Designing a nanobody against an AHH domain-containing protein from Rummeliibacillus

Target sequence: MAKVESKSGGKPLQKHHYATNKSKTYTHQLENVTKKYGLELDDTWNKELLPHQGRHPNAYHEYVLDRINEYDAIARGNKEIFLELFEGLKSEVRENPDMLYKEYWLKKK

Starting nanobody sequence: QVQLVESGGGLVQAGGSLRLSCAASGFDANILLMAWYRQAPGKQRELVAAIFYNDRLTYADFVKGRFTISRGNAKNTVYLQMNSLSVEDTAVYYCATYILRSGGRYKPYWGQGTQVTVSS

The predicted pose of the binder on its target:
Amino acid sequence: MAKVESKSGGKPLQKHHYATNKSKTYTHQLENVTKKYGLELDDTWNKELLPHQGRHPNAYHEYVLDRINEYDAIARGNKEIFLELFEGLKSEVRENPDMLYKEYWLKKK
Amino acid sequence: QVQLVESGGGLVQAGGSLRLSCAASGFDANILLMAWYRQAPGKQRELVAAIFYNDRLTYADFVKGRFTISRGNAKNTVYLQMNSLSVEDTAVYYCATYILRSGGRYKPYWGQGTQVTVSS
């Protein structure tokens, strides 16, 4: 099969779970929040094709968990508000795809 | 300066109606959502209803069709039409909005609240 080279930073377009469903450390913590809203991590609200490759650092997953906790505090069980707030995190990741990689977090304060 | 001003509260008998208003001023451009919250004595503040920038609506389950949120002619004003009121609706009602900041964080702005008292 021929390799597909993405024009978006030289990385292939691959499905990204914004809140990870593949981490022994983080997935359970994320699900403790999202199940209040009847949301499953493998559903479309949490997935998008993005130019990315490889595993993402713990710092990214911790960032997402922190944001999800904030959104939960604001939404107080209302699914539509939670999802709208989550769109803010998705936009940040789309605009800063370097967040998905260790180097970004090593330079952050 | 961002300001939210609620009005329309008061004393009403059970089964009655009230219309609350929230006027927002001092905002830059787009408001993500405007929401009504309420807080009864000794209870936590809870969501009642919200209207998003694209006019989508959401309501707390306890509303059960009794309340309607709507936007006024000036897009920075929202209303809460409250029908079939009961004593359990007695609370201070607050208007709030949330503005997206960098890092996917939201800054809340709250009004001072308007008292709704429902007598039996």

The site on this AHH domain-containing protein is largely helical. The binder's CDR3 loop meets target Tyr63, Asp66, Arg67, Glu70, Tyr71, Ile74 and Leu85, while CDR1, CDR2 and the framework cover the target from Ile74 to Leu85. Numbering is sequential along each chain, not by an antibody scheme. Every target residue named lies between 63 and 92, and every binder residue lies outside that range. All structures and outcomes here are computed, and none has been measured.

Trial 1. Tyr106Phe removes a CDR3 hydroxyl that hydrogen-bonds to the target's Leu85 backbone, from a ring resting against Tyr71 and Leu85. Probably, it leaves the binder binding far less tightly. No reliable pose emerges, which suggests that the starting design depends on that bond. The mutation is dropped.

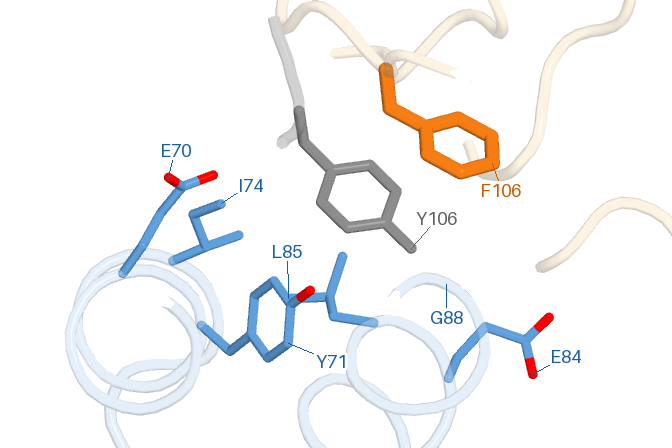
Tyr106Phe overlaid on the earlier pose, with the old side chain gray, the new one orange and target residues, including Tyr71 and Leu85, blue. Dashes in these pictures mark polar contacts in a single prediction; a bond that most other predictions lack is treated as absent in the text.

Trial 2. Phe52Ile/Tyr98Asn/Gly104Leu/Tyr106Phe repeats that mutation and replaces residues touching target Ile81 and Glu84 (Phe52), Ile74 (Tyr98) and Tyr71 (Gly104). This mutant should bind far less avidly than the starting design. It cannot be placed with confidence, so the contacts do not show what each mutation costs.

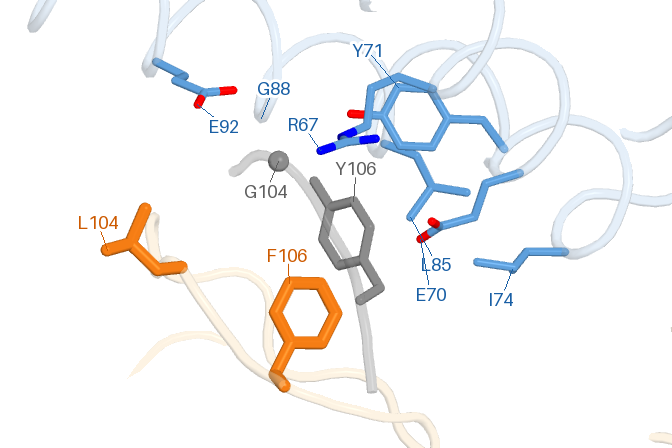
Tyr106Phe and Gly104Leu overlaid on the earlier pose, near target Tyr71, Leu85 and Gly88.

Trial 3. Gly104Ser adds a small polar side chain where only the backbone bonds to target Tyr71. In this variant, the binder's predicted hold is far stronger. Serine keeps that bond, lies against Leu89, and hydrogen-bonds to Glu92 and the Gly88 backbone, apparently filling a small polar niche. This becomes the best design so far.

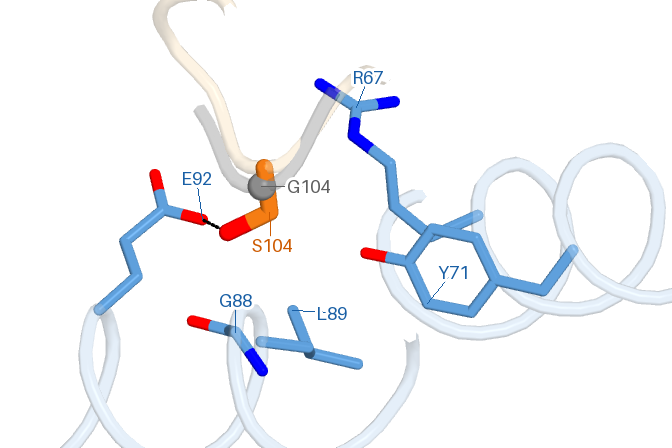
Gly104Ser among target Tyr71, Gly88, Leu89 and Glu92.

Trial 4. Asn54Asp/Thr58Val/Ser104Ala/Pro108Leu removes the new hydroxyl and that of Thr58, which bonds to target Glu80; Asn54 and Pro108 have no steady contacts. Benchmarked against the best design so far, it ranks far lower for predicted binding. Val58 and Ala104 still nestle against the target, so their lost side-chain hydrogen bonds are plausible causes, though neither is isolated.

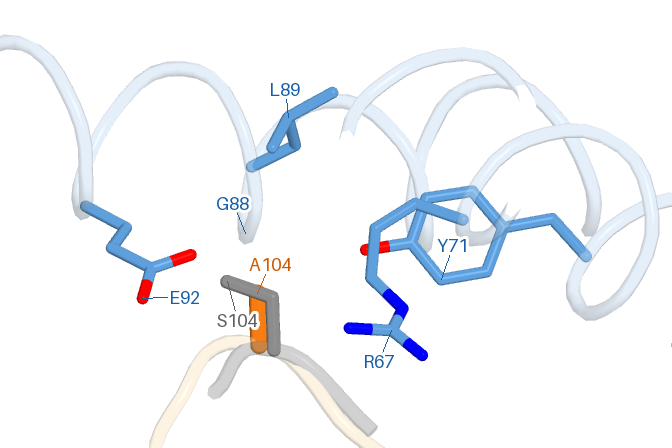
Ser104Ala beside target Gly88, Leu89 and Glu92.

Trial 5. Leu33Phe/Tyr53Thr/Tyr98Leu/Gly103Pro changes residues that respectively touch target Ile81, graze Glu84, touch Ile74, and bond through the backbone to Tyr63 and Arg67. The variant shows roughly unchanged predicted binding and is not kept. Phe33 and Leu98 preserve nonpolar contacts, Pro103 trades its bonds for contact with Glu92, and Ser104 bonds to Tyr63 instead of Gly88. Gains and losses may cancel.

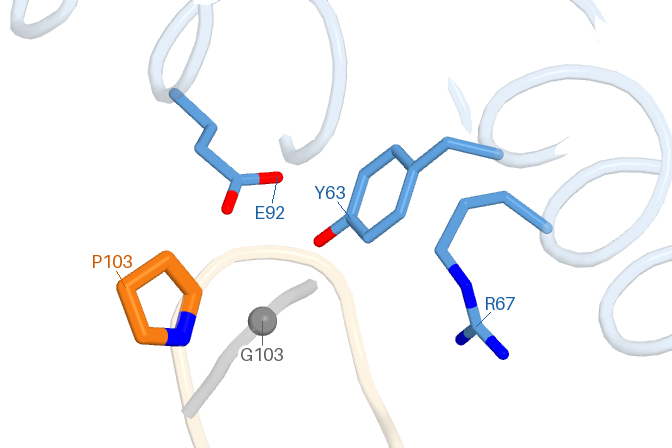
Gly103Pro with target Tyr63, Arg67 and Glu92.

Trial 6. Gly103Lys/Arg105Asp enlarges the same glycine and reverses the charge of an arginine salt-bridged to target Asp66 and Glu70. Probably, the pair leaves the binder binding far less tightly. No dependable pose results. Repulsion between aspartate and those acids is a reasonable guess, but lysine may also crowd the loop.

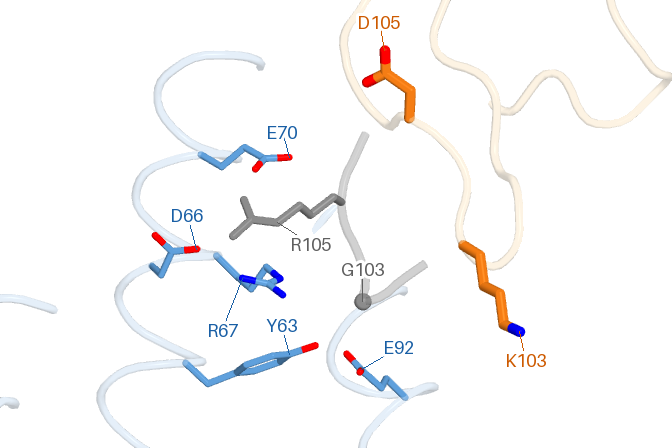
Gly103Lys/Arg105Asp overlaid on the earlier pose, near target Asp66, Arg67 and Glu70.

Trial 7. Leu32Pro/Tyr53Phe/Gly103Asp/Ser104Gly undoes the serine, alters positions 53 and 103 again, and replaces a CDR1 leucine lying against target Glu84 and Leu85. This mutant should bind less avidly than the best design so far. Asp103 retains the backbone bonds, but Pro32 and Gly104 merely brush the target, which likely explains the decline.

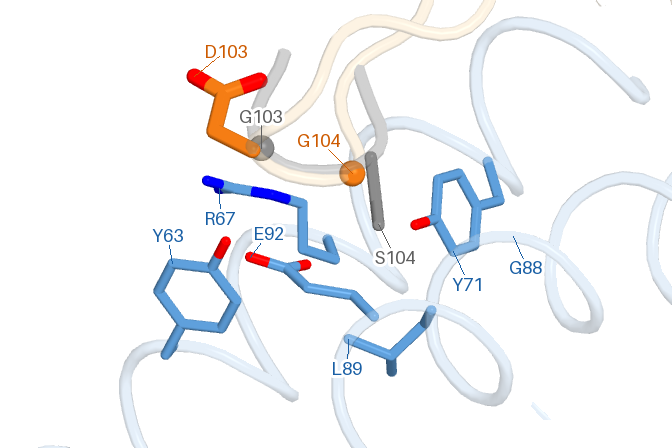
Ser104Gly and Gly103Asp near target Tyr63, Arg67, Tyr71 and Glu92.

Trial 8. Arg105His alone replaces the arginine that runs along target Arg67 and pairs with Asp66 and Glu70. In this variant, the modelled hold is weaker. Histidine hydrogen-bonds to Arg67, but the salt bridges and the backbone bonds of binder Gly103 disappear. A shorter, mostly neutral side chain seems less suited to this acidic patch.

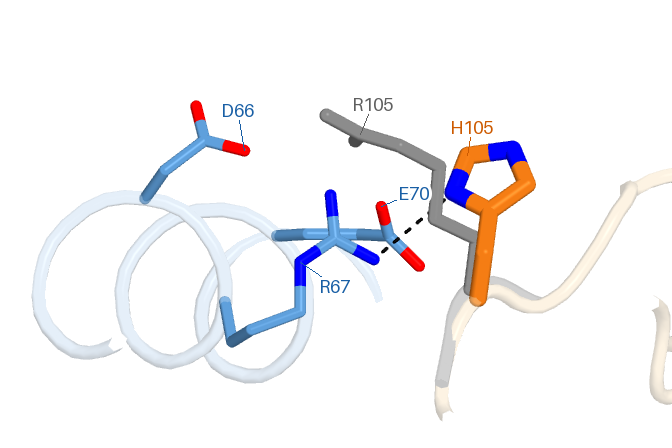
Arg105His beside target Asp66, Arg67 and Glu70.

Trial 9. Thr58Val/Leu100Arg removes the hydroxyl bonded to target Glu80 and puts a charge at a position without steady contacts. Against the best design so far, it ranks lower for computed binding. Val58 touches Glu80 without bonding, Arg100 finds no partner, and binder Leu32 leaves Glu84. The missing hydroxyl is the likelier cause, though it is not tested alone.

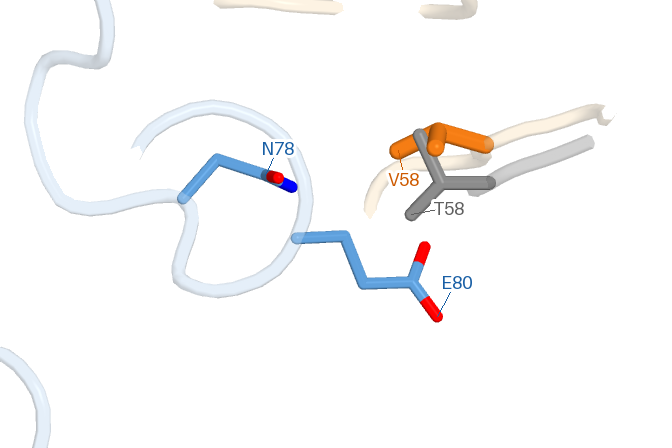
Thr58Val with target Asn78 and Glu80.

Trial 10. Leu32Tyr/Leu57Thr replaces one leucine resting on target Glu84 and Leu85 and another that grazes Glu80. The variant shows better predicted binding. Tyr32 keeps the packing and adds a hydrogen bond to Glu84, while Thr57 stays peripheral. Elsewhere, binder Arg56 gains a salt bridge to Glu80. These new polar contacts plausibly help, and both mutations are carried forward with Ser104.

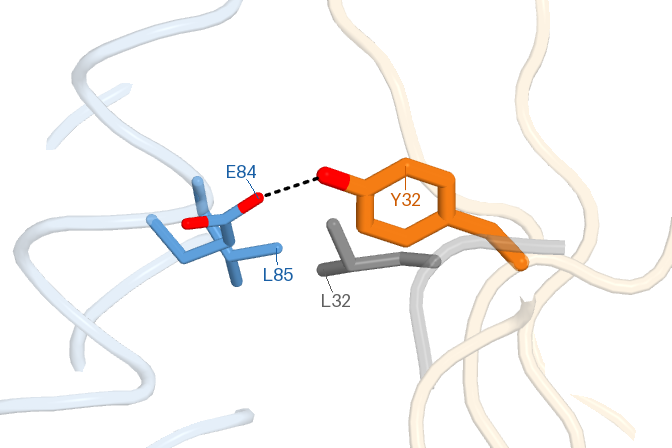
Leu32Tyr beside target Glu84 and Leu85.

Trial 11. Leu100Arg/Arg101Leu/Gly103Ala/Tyr106Phe changes two residues lacking steady contacts, the glycine bonded to target Tyr63 and Arg67, and the ring against Tyr71, Ile74 and Leu85. Probably, it leaves the binder binding more tightly. Ala103 meets Glu92, Ser104 takes over bonding to Tyr63 and Arg67 while releasing Gly88, and Phe106 stays against Tyr71 and Leu85. Unlike in trial 1, the outgoing tyrosine has no bond to the Leu85 backbone, perhaps making its hydroxyl dispensable. All four mutations are kept, and none can be credited alone.

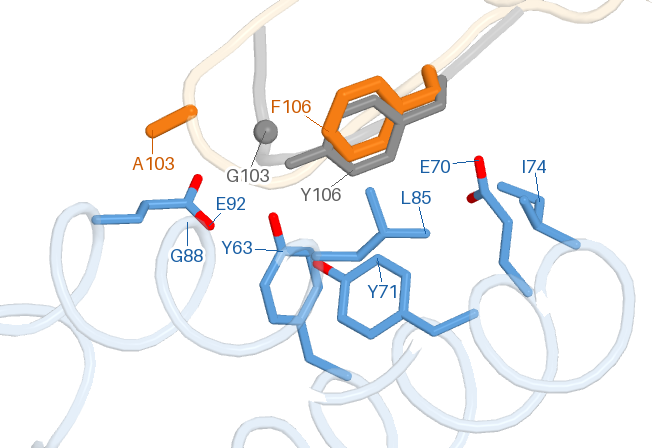
Tyr106Phe and Gly103Ala near target Tyr63, Tyr71, Leu85 and Glu92.

Trial 12. Thr58Ser/Phe106Ala trims a threonine now bonded to target Asn78 and Glu80 and removes the ring against Tyr71 and Leu85. This mutant should bind far less avidly than the best design so far. Ser58 preserves the threonine's contacts, whereas Ala106 keeps only a backbone bond to Glu70, pointing to lost aromatic packing as the likely cause.

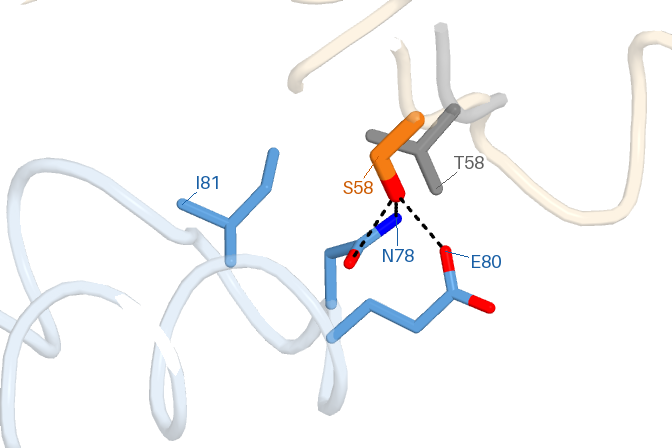
Thr58Ser among target Asn78, Glu80 and Ile81.

Trial 13. Ile31Lys/Ser104Gly/Phe106Tyr/Pro108Leu removes the side chain bonded to target Tyr63 and Glu92, restores the ring's hydroxyl, and changes two residues without steady contacts. In this variant, the predicted hold is far weaker. Tyr106 regains its bond to Leu85, but the serine's side-chain bonds vanish, and binder Tyr32 and Arg56 lose their bonds to Glu84. Those losses apparently outweigh the gains.

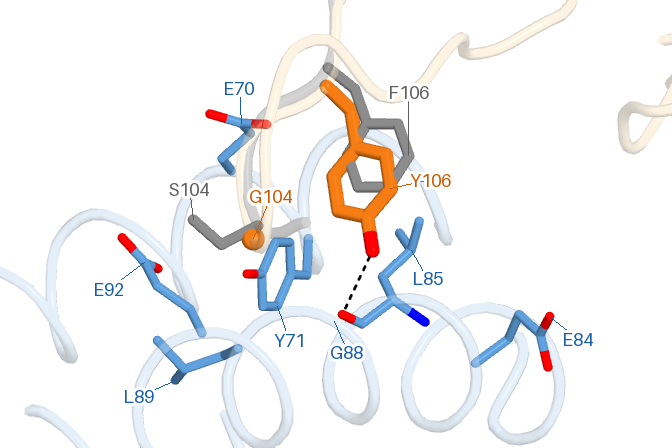
Ser104Gly and Phe106Tyr near target Tyr71, Leu85, Gly88 and Glu92.

Trial 14. Phe52Leu/Arg100Leu/Ser104Asn/Arg105Lys alters the same serine, plus residues touching target Ile81 and Glu84 (Phe52), grazing Gly88 (Arg100) and lying along Arg67 (Arg105). Benchmarked against the best design so far, it ranks far lower for predicted binding. Lys105 mimics arginine, but Leu52 loses Ile81, and Asn104 loses Tyr63, Leu89 and Glu92. Asparagine may be too large for the serine's niche.

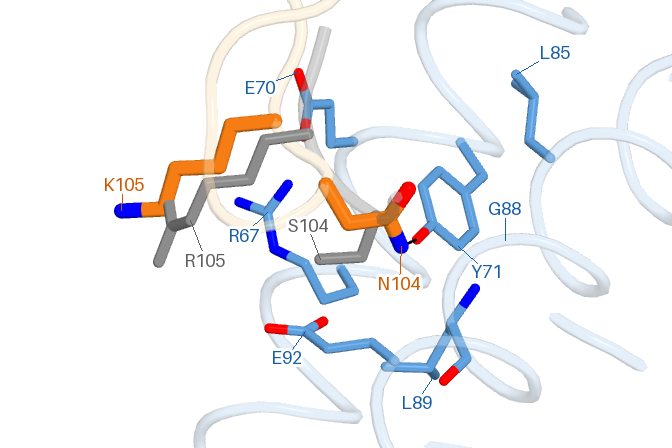
Ser104Asn and Arg105Lys near target Arg67, Tyr71, Gly88 and Glu92.

Trial 15. Phe52Trp enlarges the CDR2 ring lying on target Ile81 and Glu84. The variant shows essentially unchanged computed binding and is not adopted. Tryptophan also reaches Glu80, but binder Tyr32 loses its bond to Glu84 and Ala103 leaves Glu92, possibly offsetting the extra surface.

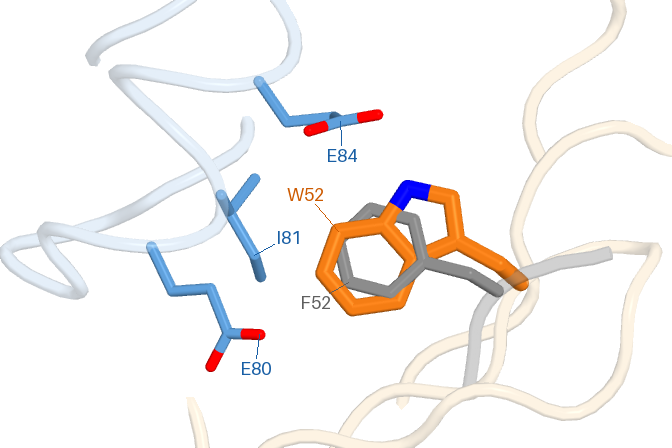
Phe52Trp beside target Glu80, Ile81 and Glu84.

Trial 16. Leu33Thr/Ser104Ile changes a leucine that skims target Ile74 and Ile81 and the serine bonded to Tyr63 and Glu92. Probably, it leaves the binder binding far less tightly. The complex cannot be modelled confidently. Bulky, nonpolar isoleucine would plausibly fit the niche badly, although Thr33 may contribute.

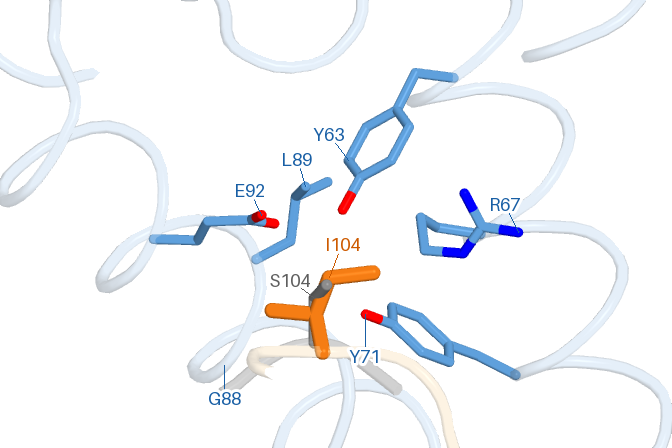
Ser104Ile among target Tyr63, Tyr71, Leu89 and Glu92.

Trial 17. Tyr32Phe/Thr58Gly/Tyr98Lys/Arg105Asp strips hydroxyls bonded to target Glu84, Asn78 and Glu80, replaces the ring on Ile74, and reverses the charge beside Arg67. This mutant should bind far less avidly than the best design so far. Without a trustworthy pose, lost hydrogen bonds and poorly placed charges remain only possible explanations.

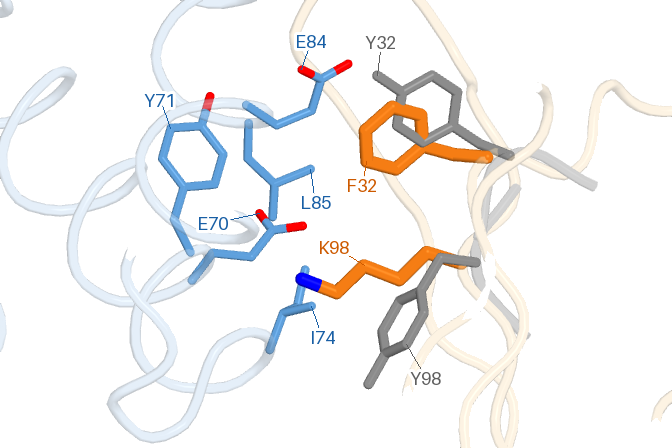
Tyr32Phe and Tyr98Lys overlaid on the earlier pose, near target Ile74, Glu84 and Leu85.

The best design overall comes from trial 11. It carries Leu32Tyr/Leu57Thr/Leu100Arg/Arg101Leu/Gly103Ala/Gly104Ser/Tyr106Phe, has a confidently modelled interface, and is predicted to bind far better than the start.

Final sequence: QVQLVESGGGLVQAGGSLRLSCAASGFDANIYLMAWYRQAPGKQRELVAAIFYNDRTTYADFVKGRFTISRGNAKNTVYLQMNSLSVEDTAVYYCATYIRLSASRFKPYWGQGTQVTVSS

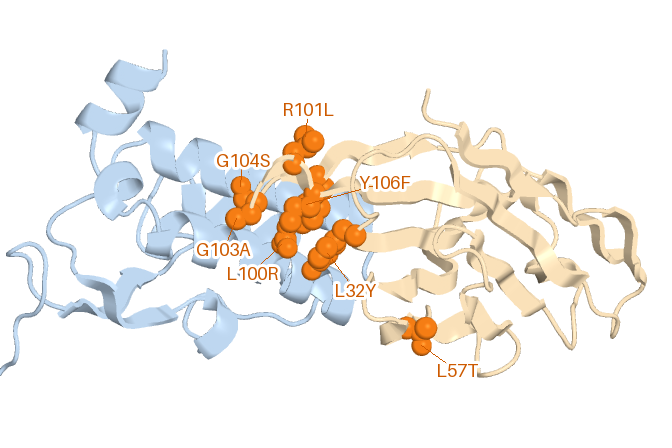
The final complex, with the target pale blue, the binder pale orange and side chains that differ from the start as orange spheres.

Against this target, the predictions most clearly favor serine at binder position 104, small enough to sit against target Leu89 while bonding to Tyr63 and Glu92. They also favor an aromatic ring at 106 against target Tyr71 and Leu85, with the choice of tyrosine or phenylalanine depending on its surroundings. Arginine is preferred at 105, although its salt bridges do not persist in the final model and so may not be the whole reason.

Around target Asn78, Glu80 and Glu84, the favored design offers hydroxyls at binder positions 32 and 58 and a positive charge at 56. Its rings at 52 and 98 cover target Ile81 and Ile74, where some other hydrophobic side chains appear tolerated, and framework Tyr37, Arg45 and Leu47 add contacts that go untested. The predictions argue against removing the hydroxyl or adding bulk at 104, losing the ring at 106, placing an acid at 105, or dropping the hydroxyl at 58, though these warnings rest on variants with several mutations at once.